# A helical minibinder against a plant ribosomal L18e/L15P domain protein

The binder covers a surface where strands, a helix and a long loop meet, with hydrophobic side chains bordered by arginines and lysines. This surface belongs to a ribosomal protein L18e/L15P domain-containing protein from Mesangiospermae.

Target sequence: MSRCSDGDSKLNLEMVIPPPVRPPKLSNFLKPYVLRMHFTNKYVSAQVIHSPTATVASSATSQEKALRSSIGCTRDVAAASKIGKILGERLLLKDIPAVTVFLKREQRYHGKVKAVIDSLRESGVKLL

The 64-residue starting binder: PHMTPDAVQIIIFNRIFELPDEDMEDAYDYMAQYRDEAERMSEAEARAFYAERIEEFRRLKRNQ

Here is the predicted structure of the unmutated complex.
Amino acid sequence: MSRCSDGDSKLNLEMVIPPPVRPPKLSNFLKPYVLRMHFTNKYVSAQVIHSPTATVASSATSQEKALRSSIGCTRDVAAASKIGKILGERLLLKDIPAVTVFLKREQRYHGKVKAVIDSLRESGVKLL
Amino acid sequence: PHMTPDAVQIIIFNRIFELPDEDMEDAYDYMAQYRDEAERMSEAEARAFYAERIEEFRRLKRNQ
């Protein structure tokens, strides 16, 4: 027999007009890749994390031995630009055409941060 | 419904990239001061809000 006629008629009334709870936007599933940047006294590091699995999808750092001969200073704005370009190339090779950027509250679109972001954009990776 | 912080960042970047390179850093700082308020808006409200803020920024730069 139908459960609807007896049981939870009072509970049914409480749930008759729930506020519309939308599923997360499809954009959340289309934006799983998040750029993070770290700058130290010695190097520039950028990585793209696949948020749903909390794994690094791609990264680039000025400390990589393969890059040392092509990067003079490893911590300046020029290094940041080169790292952004390299990361962009790596992302496109993995078919990751777009990332989101989450700047920490203390970070501004300036200096090394700007250099990484601008170089990433110039490589063809979209910011979402 | 709340915007996420990264969704607000996207709106901000889309607006500042309409500006000349020389203004983009100042524009980011101008837009970023409203981040907490924008995070409490709907997406449509936040987009309209920042459309107005970018026009305010343009007027301020022309008057400097």
């Amino acid at each position: 027999m139908s459960r609807c006629s007896d049981g939870d008629s009072k509970l049914n009334l409480e749930m008759v007009i729930p506020p519309p709870v939308r599923p997360p936007k499809l954009s959340n599933f289309l934006k799983p890749y998040v750029l993070r940047m770290h700058f130290t006294n010695k190097y520039v590091s950028a990585q793209v994390i696949h948020s749903p699995t909390a794994t690094v999808a791609s990264s680039a750092t000025s400390q990589e031995k393969a890059l040392r001969s092509s990067i003079g200073c490893t911590r300046d704005v020029a290094a940041a630009s080169k790292i952004g370009k390299i990361l962009g190339e790596r992302l496109l090779l993995k078919d990751i055409p777009a990332v989101t950027v989450f700047l920490k509250r203390e970070q501004r679109y300036h200096g090394k941060v700007k250099a990484v972001i601008d170089s990433l954009r110039e490589s063809g990776v979209k910011l979402l | 419904p709340h915007m996420t912080p990264d969704a607000v960042q996207i709106i901000i970047f889309n607006r500042i990239f309409e500006l000349p390179d020389e203004d983009m850093e100042d524009a980011y700082d101008y837009m970023a001061q409203y981040r907490d308020e924008a995070e409490r808006m709907s997406e449509a409200e936040a987009r309209a809000f920042y459309a107005e803020r970018i026009e305010e920024f343009r007027r301020l730069k022309r008057n400097q």

Every structure and binding outcome here comes from prediction, and none has been measured.

The binder's first helix lays Ile10, Phe13, Ile16 and Phe17 across a target patch made of Leu103, Tyr109, Ile117, Arg121, Leu127 and Leu128. Its second helix follows the target loop from Leu103 to His110, offering Met24, Tyr28 and several acidic side chains. Each mutant is made from, and compared with, the best design so far, called the parent sequence.

## The two helices around target Tyr109

Y28W, in the second helix, is predicted to be strongly advantageous. Tryptophan meets the same target residues as tyrosine, namely Leu103, Arg108 and Tyr109, and its larger ring probably covers them more fully. Binder Gln9 also reaches target Leu103, and binder Ile10 reaches target Thr100. This mutant becomes the parent sequence.

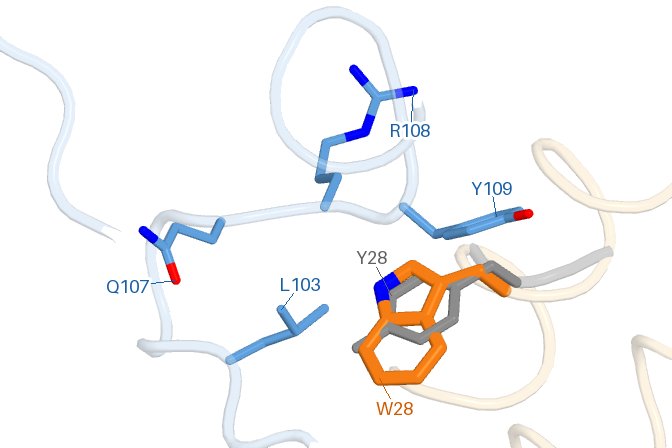
Y28W beside target Leu103, Arg108 and Tyr109, with the old side chain gray, the new one orange and target residues blue. Only one of the repeated predictions is pictured each time, with dashes for its possible hydrogen bonds; the text goes by what most predictions agree on, which may be fewer bonds.

F17L/R35K changes one residue in each helix and is inferior by the score. Binder Phe17 spans target Tyr109, Arg121 and Leu127, whereas leucine keeps only Leu127, and binder Lys35 hardly reaches target Arg105. The binder shifts, and its Asp36 loses a salt bridge to that arginine. A new bridge from binder Asp21 to target Arg121 apparently does not compensate. Either mutation could be responsible.

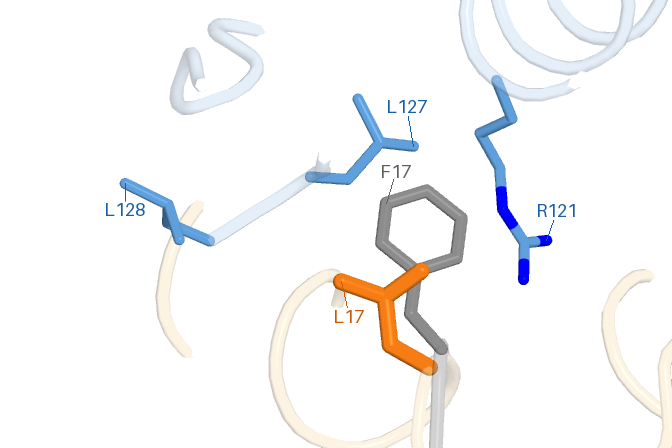
F17L near target Arg121, Leu127 and Leu128, with the old binder laid onto the new pose.

M24Q, in the second helix, is far superior by the score. Methionine rests against target Tyr109 and glutamine only grazes it, so the local contact does not explain the gain. Elsewhere, binder Asp21 gains a salt bridge to target Lys114, though it also nears the like-charged Asp118. Binder Pro5 replaces Asp6 against target Phe102, while contacts with target Thr100 and Ile117 lapse. The mutation is carried forward.

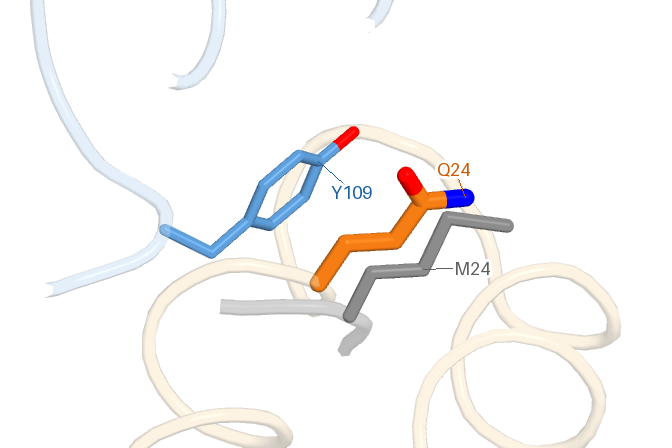
M24Q beside target Tyr109.

I16F, in the first helix, is predicted to be severely damaging. Isoleucine sits against target Tyr109, but with phenylalanine the binder cannot be placed reliably. A longer, rigid ring may not fit beside a tyrosine already surrounded by binder Phe13, Phe17 and Trp28.

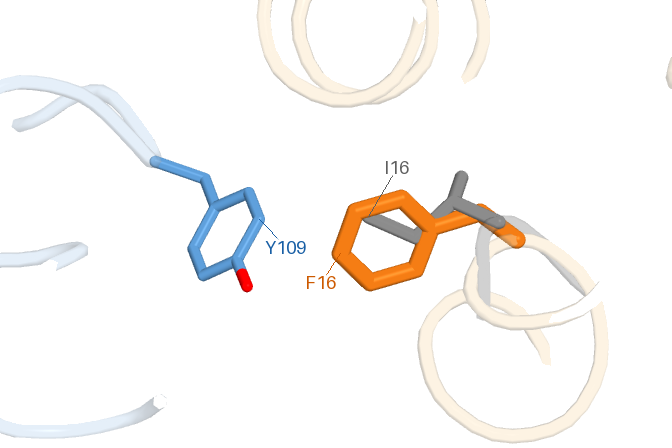
I16F beside target Tyr109, with the mutant laid onto the earlier pose.

## The strand and loop around target Leu103

By the score, P5Y is far inferior. Proline, at the start of the first helix, lies against target Phe102. Tyrosine instead hydrogen-bonds to the backbone of target Leu103 and leans on Arg105, leaving Phe102 to binder Asp6. The new bond seems a poor exchange for a compact nonpolar contact.

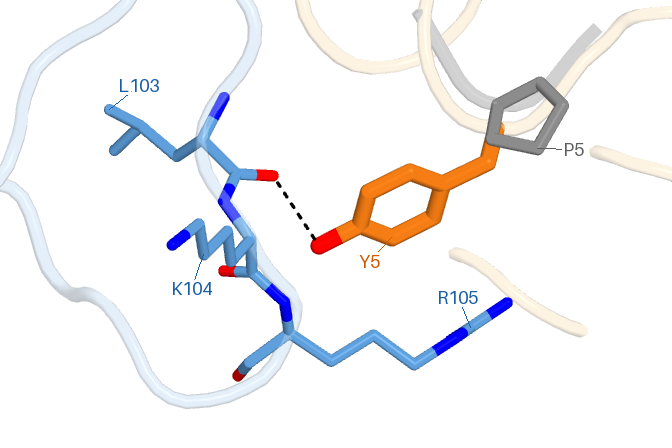
P5Y near target Leu103, Lys104 and Arg105, with the old binder laid onto the new pose.

W28G is predicted to be highly damaging. Glycine removes the ring that covers target Leu103, Arg108 and Tyr109, and no dependable binding mode emerges. Lost packing is the likely cause, and glycine's flexibility may also weaken the second helix.

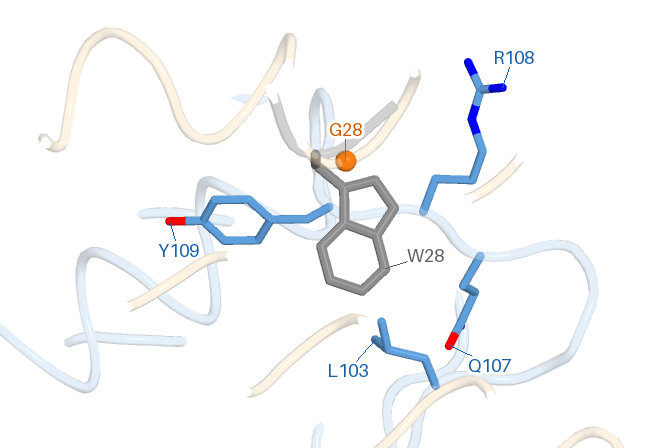
W28G beside target Leu103, Arg108 and Tyr109.

The first-helix double mutant P5A/I16L is inferior by the score. Alanine still meets target Phe102, leucine still meets target Tyr109, and binder Gln24 settles against that tyrosine too. These contacts neither account for the decline nor show which mutation causes it.

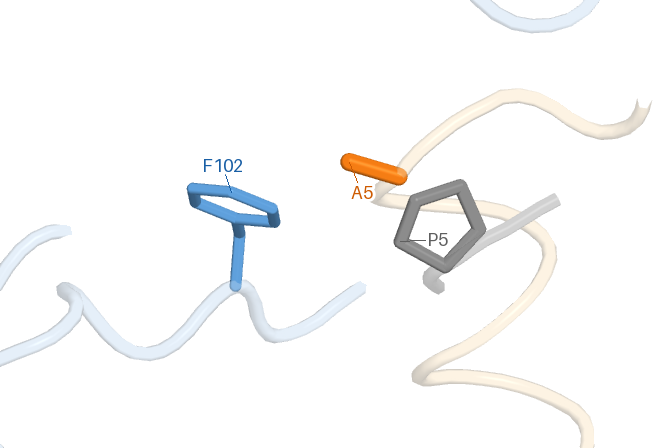
P5A beside target Phe102.

D6S/D29Q, which removes an acid from each helix, is predicted to be very damaging. Binder Asp6 forms a salt bridge with target Lys31, whereas serine merely brushes target Thr100 and Phe102. At binder position 29, glutamine keeps hold of target Arg108, but a hydrogen bond replaces the salt bridge. Losing negative charge plausibly hurts on this basic surface, although the two effects cannot be separated.

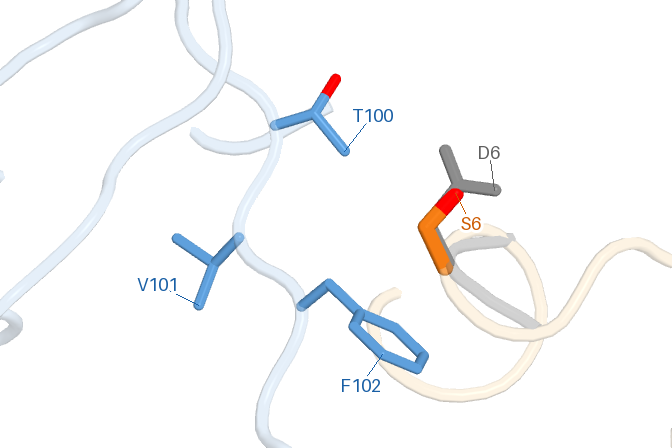
D6S near target Thr100, Val101 and Phe102, with the old binder laid onto the new pose.

W28Y restores the starting residue and is far inferior by the score. Tyrosine retains target Leu103, Arg108 and Tyr109 as partners, yet binder Pro5 leaves target Phe102 and binder Gln9 loses its hydrogen bond to the backbone of target Leu103. Together with the glycine mutant, this suggests that the large indole helps seat both helices.

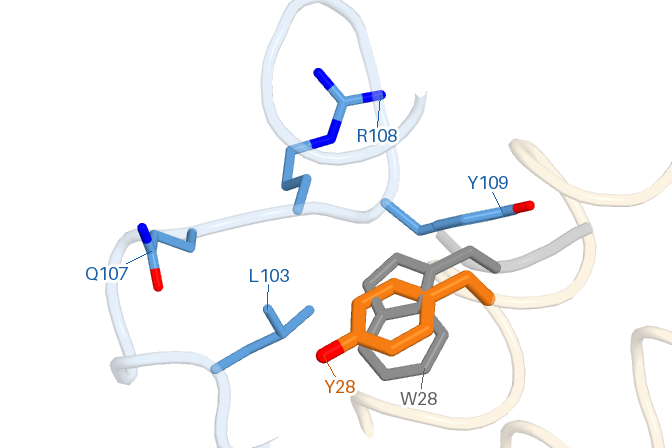
W28Y beside target Leu103, Arg108 and Tyr109.

## The hydrophobic centre and its polar rim

Adding a hydroxyl with F17Y is predicted to be strongly damaging. The ring keeps its contacts with target Tyr109, Arg121 and Leu127 and even gains a hydrogen bond to Tyr109, while binder Gln9 loses touch with target Phe102. So small a change hardly explains the outcome, though partly burying a polar group may be costly.

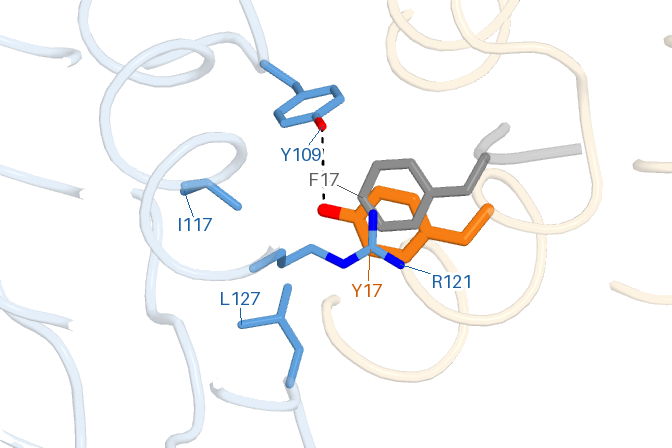
F17Y among target Tyr109, Ile117, Arg121 and Leu127.

Q9W/I16W puts two tryptophans on the first helix and is far inferior by the score. In the parent sequence, Gln9 lies along target Phe102 and Leu103 and bonds to the latter's backbone, while Ile16 meets target Tyr109. The mutant has no trustworthy placement. Crowding at position 16 would agree with I16F, but the change at position 9 may contribute.

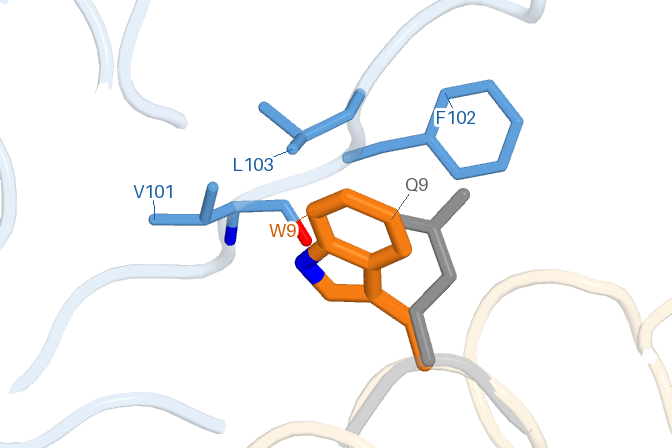
Q9W near target Val101, Phe102 and Leu103, with the mutant laid onto the earlier pose.

F13I, midway along the first helix, is predicted to be severely damaging. Phenylalanine reaches target Leu103, Tyr109 and Leu127, and without it the model cannot settle on a complex. Isoleucine is also hydrophobic, but is probably too short and branched to span this patch.

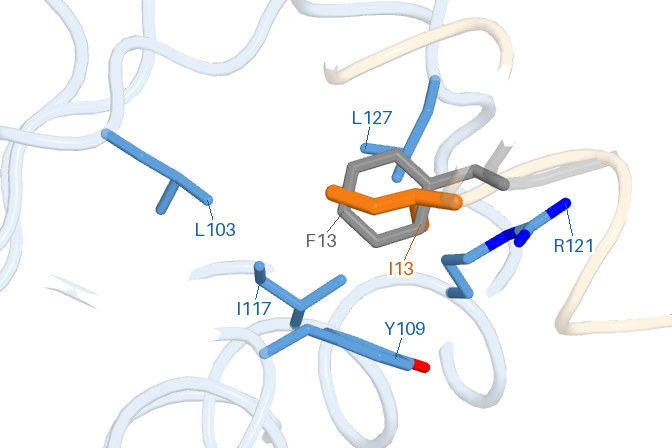
F13I among target Leu103, Tyr109, Ile117 and Leu127.

E25D, in the second helix, comes out far inferior by the score. Glutamate hydrogen-bonds to target His110 and lies against both His110 and Lys114. With aspartate, the binder's position becomes uncertain. Since the charge is unchanged, the missing methylene and its reach are the likely explanation.

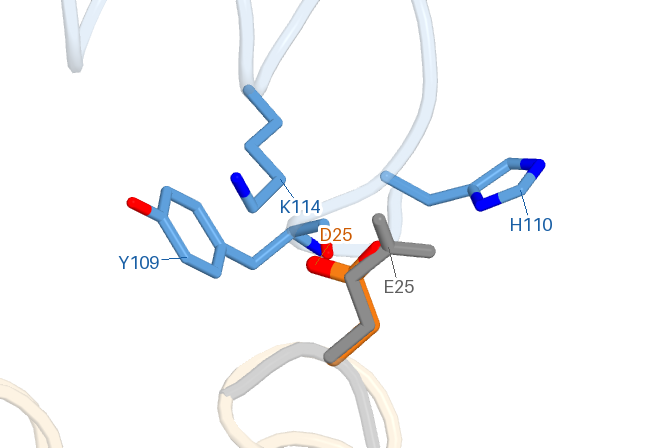
E25D near target Tyr109, His110 and Lys114, with the mutant laid onto the earlier pose.

## The first helix along the target's strand and C terminus

D6E/I10A is predicted to be advantageous. Binder position 6 trades its salt bridge with target Lys31 for contact with target Thr100 and Phe102, which may suit glutamate's longer chain. Binder Ile10 lies on target Leu127 and Leu128, whereas alanine only skims Leu128. Binder Phe13 regains target Ile117 and binder Gln24 closes on target Tyr109, while binder Asp21 leaves target Lys114 and Asp118. The helix may sit more comfortably, but neither mutation can be credited alone. Both enter the parent sequence.

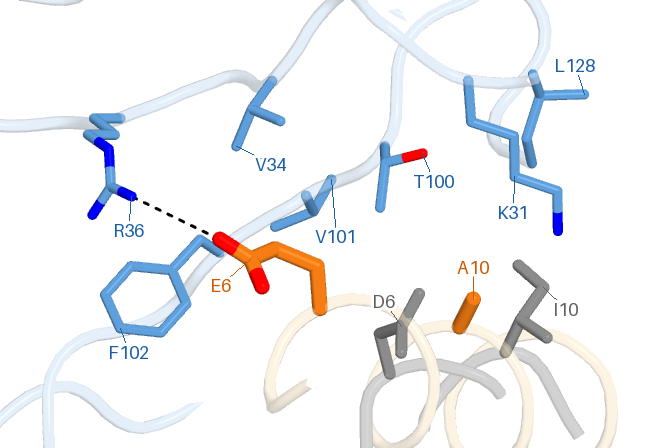
D6E/I10A with target Lys31, Thr100, Phe102 and Leu128.

Against this parent sequence, E6T/Q9L is far inferior by the score, and no convincing complex is predicted. Threonine is shorter than the glutamate that reaches target Thr100 and Phe102, and leucine's side chain cannot reproduce glutamine's hydrogen bond to the backbone of target Leu103. Either loss could unsettle this end of the helix.

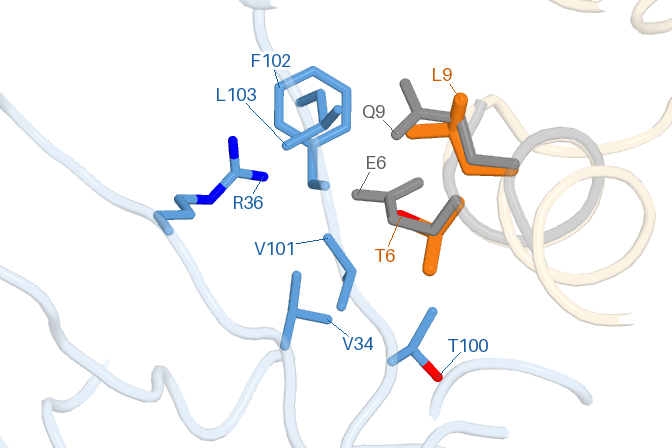
E6T/Q9L near target Thr100, Phe102 and Leu103, with the mutant laid onto the earlier pose.

N14Q is predicted to be tolerated, with essentially no change. Asparagine has only glancing contact with target Leu127 and Leu128, and glutamine finds no consistent partner, so there seems little to lose here. The parent sequence keeps Asn14.

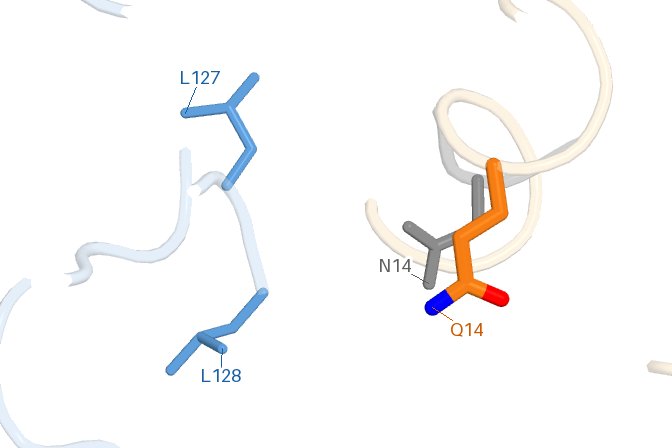
N14Q near target Leu127 and Leu128.

T4P, in the loop before the first helix, is about level by the score. Threonine scarcely reaches target Ser27 and proline makes no lasting contact, as fits a peripheral position. The mutation is not carried forward.

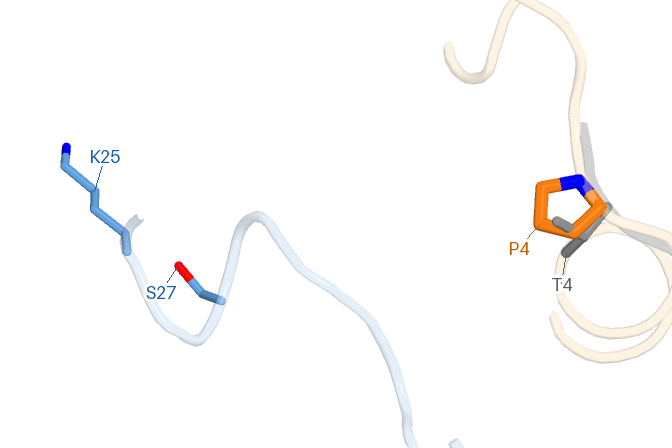
T4P near target Lys25 and Ser27.

## The surface from target His110 to Arg121

E25D, now in a parent sequence carrying Glu6 and Ala10, is again predicted to be highly damaging. This time the binder can be placed, and aspartate only brushes target Tyr109 and His110. Glutamate's hydrogen bond to His110 and its contact with target Lys114 are gone, supporting the idea that length matters here.

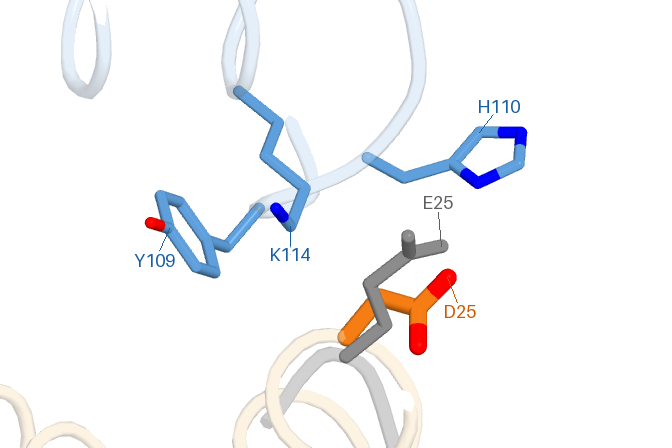
E25D beside target Tyr109, His110 and Lys114.

The F17N mutant is far inferior by the score. Position 17 gives up target Tyr109, Arg121 and Leu127, and in a shifted arrangement asparagine hydrogen-bonds to target Arg36 and Gln47. Binder Gln24 also leaves target Tyr109. With the leucine and tyrosine mutants, this points to a preference for a large, wholly nonpolar ring.

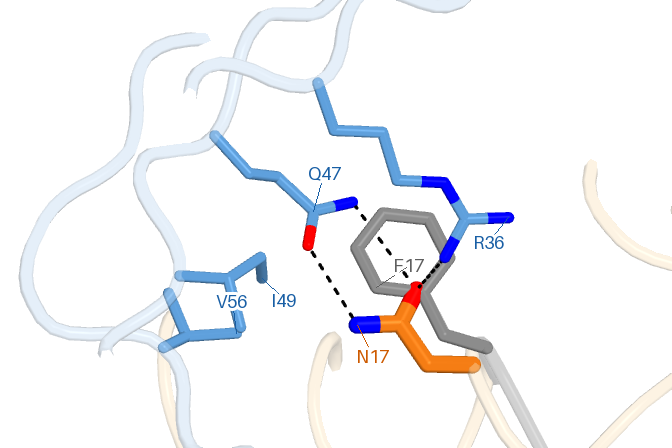
F17N near target Arg36, Gln47, Ile49 and Val56, with the old binder laid onto the new pose.

## The whole interface

The best design combines D6E/I10A/M24Q/Y28W. It is far superior to the start by the score, and its interface is predicted with confidence.

Its sequence: PHMTPEAVQAIIFNRIFELPDEDQEDAWDYMAQYRDEAERMSEAEARAFYAERIEEFRRLKRNQ

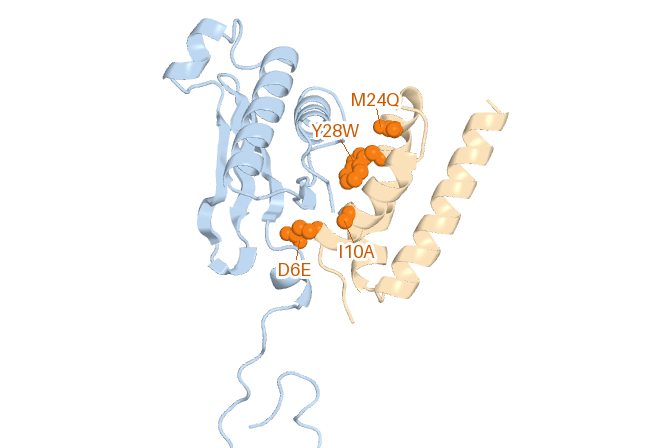
The final complex, with the target pale blue, the binder pale orange and side chains that differ from the start as orange spheres.

The predictions favor an aromatic core around target Leu103 and Tyr109, made of phenylalanines at binder positions 13 and 17 and tryptophan at 28, with a compact isoleucine at 16. Along the target strand they favor binder Pro5 against Phe102, binder Gln9 bonded to the Leu103 backbone, and the binder pair Glu6 and Ala10, although the evidence for positions 6, 9 and 10 comes only from double mutants.

On the second helix, they favor glutamine over methionine at 24 and a glutamate at 25 long enough to reach target His110. Binder Asp29 and Asp36 supply salt bridges to target Arg108 and Arg105, though neither is tested alone. Peripheral positions 4 and 14 accept the substitutions tried. The predictions argue against shrinking the core aromatics, adding polarity at 17, placing bulky rings at 5 or 16, and shortening Glu25, and they give no reason to trade nonpolar packing for an extra hydrogen bond.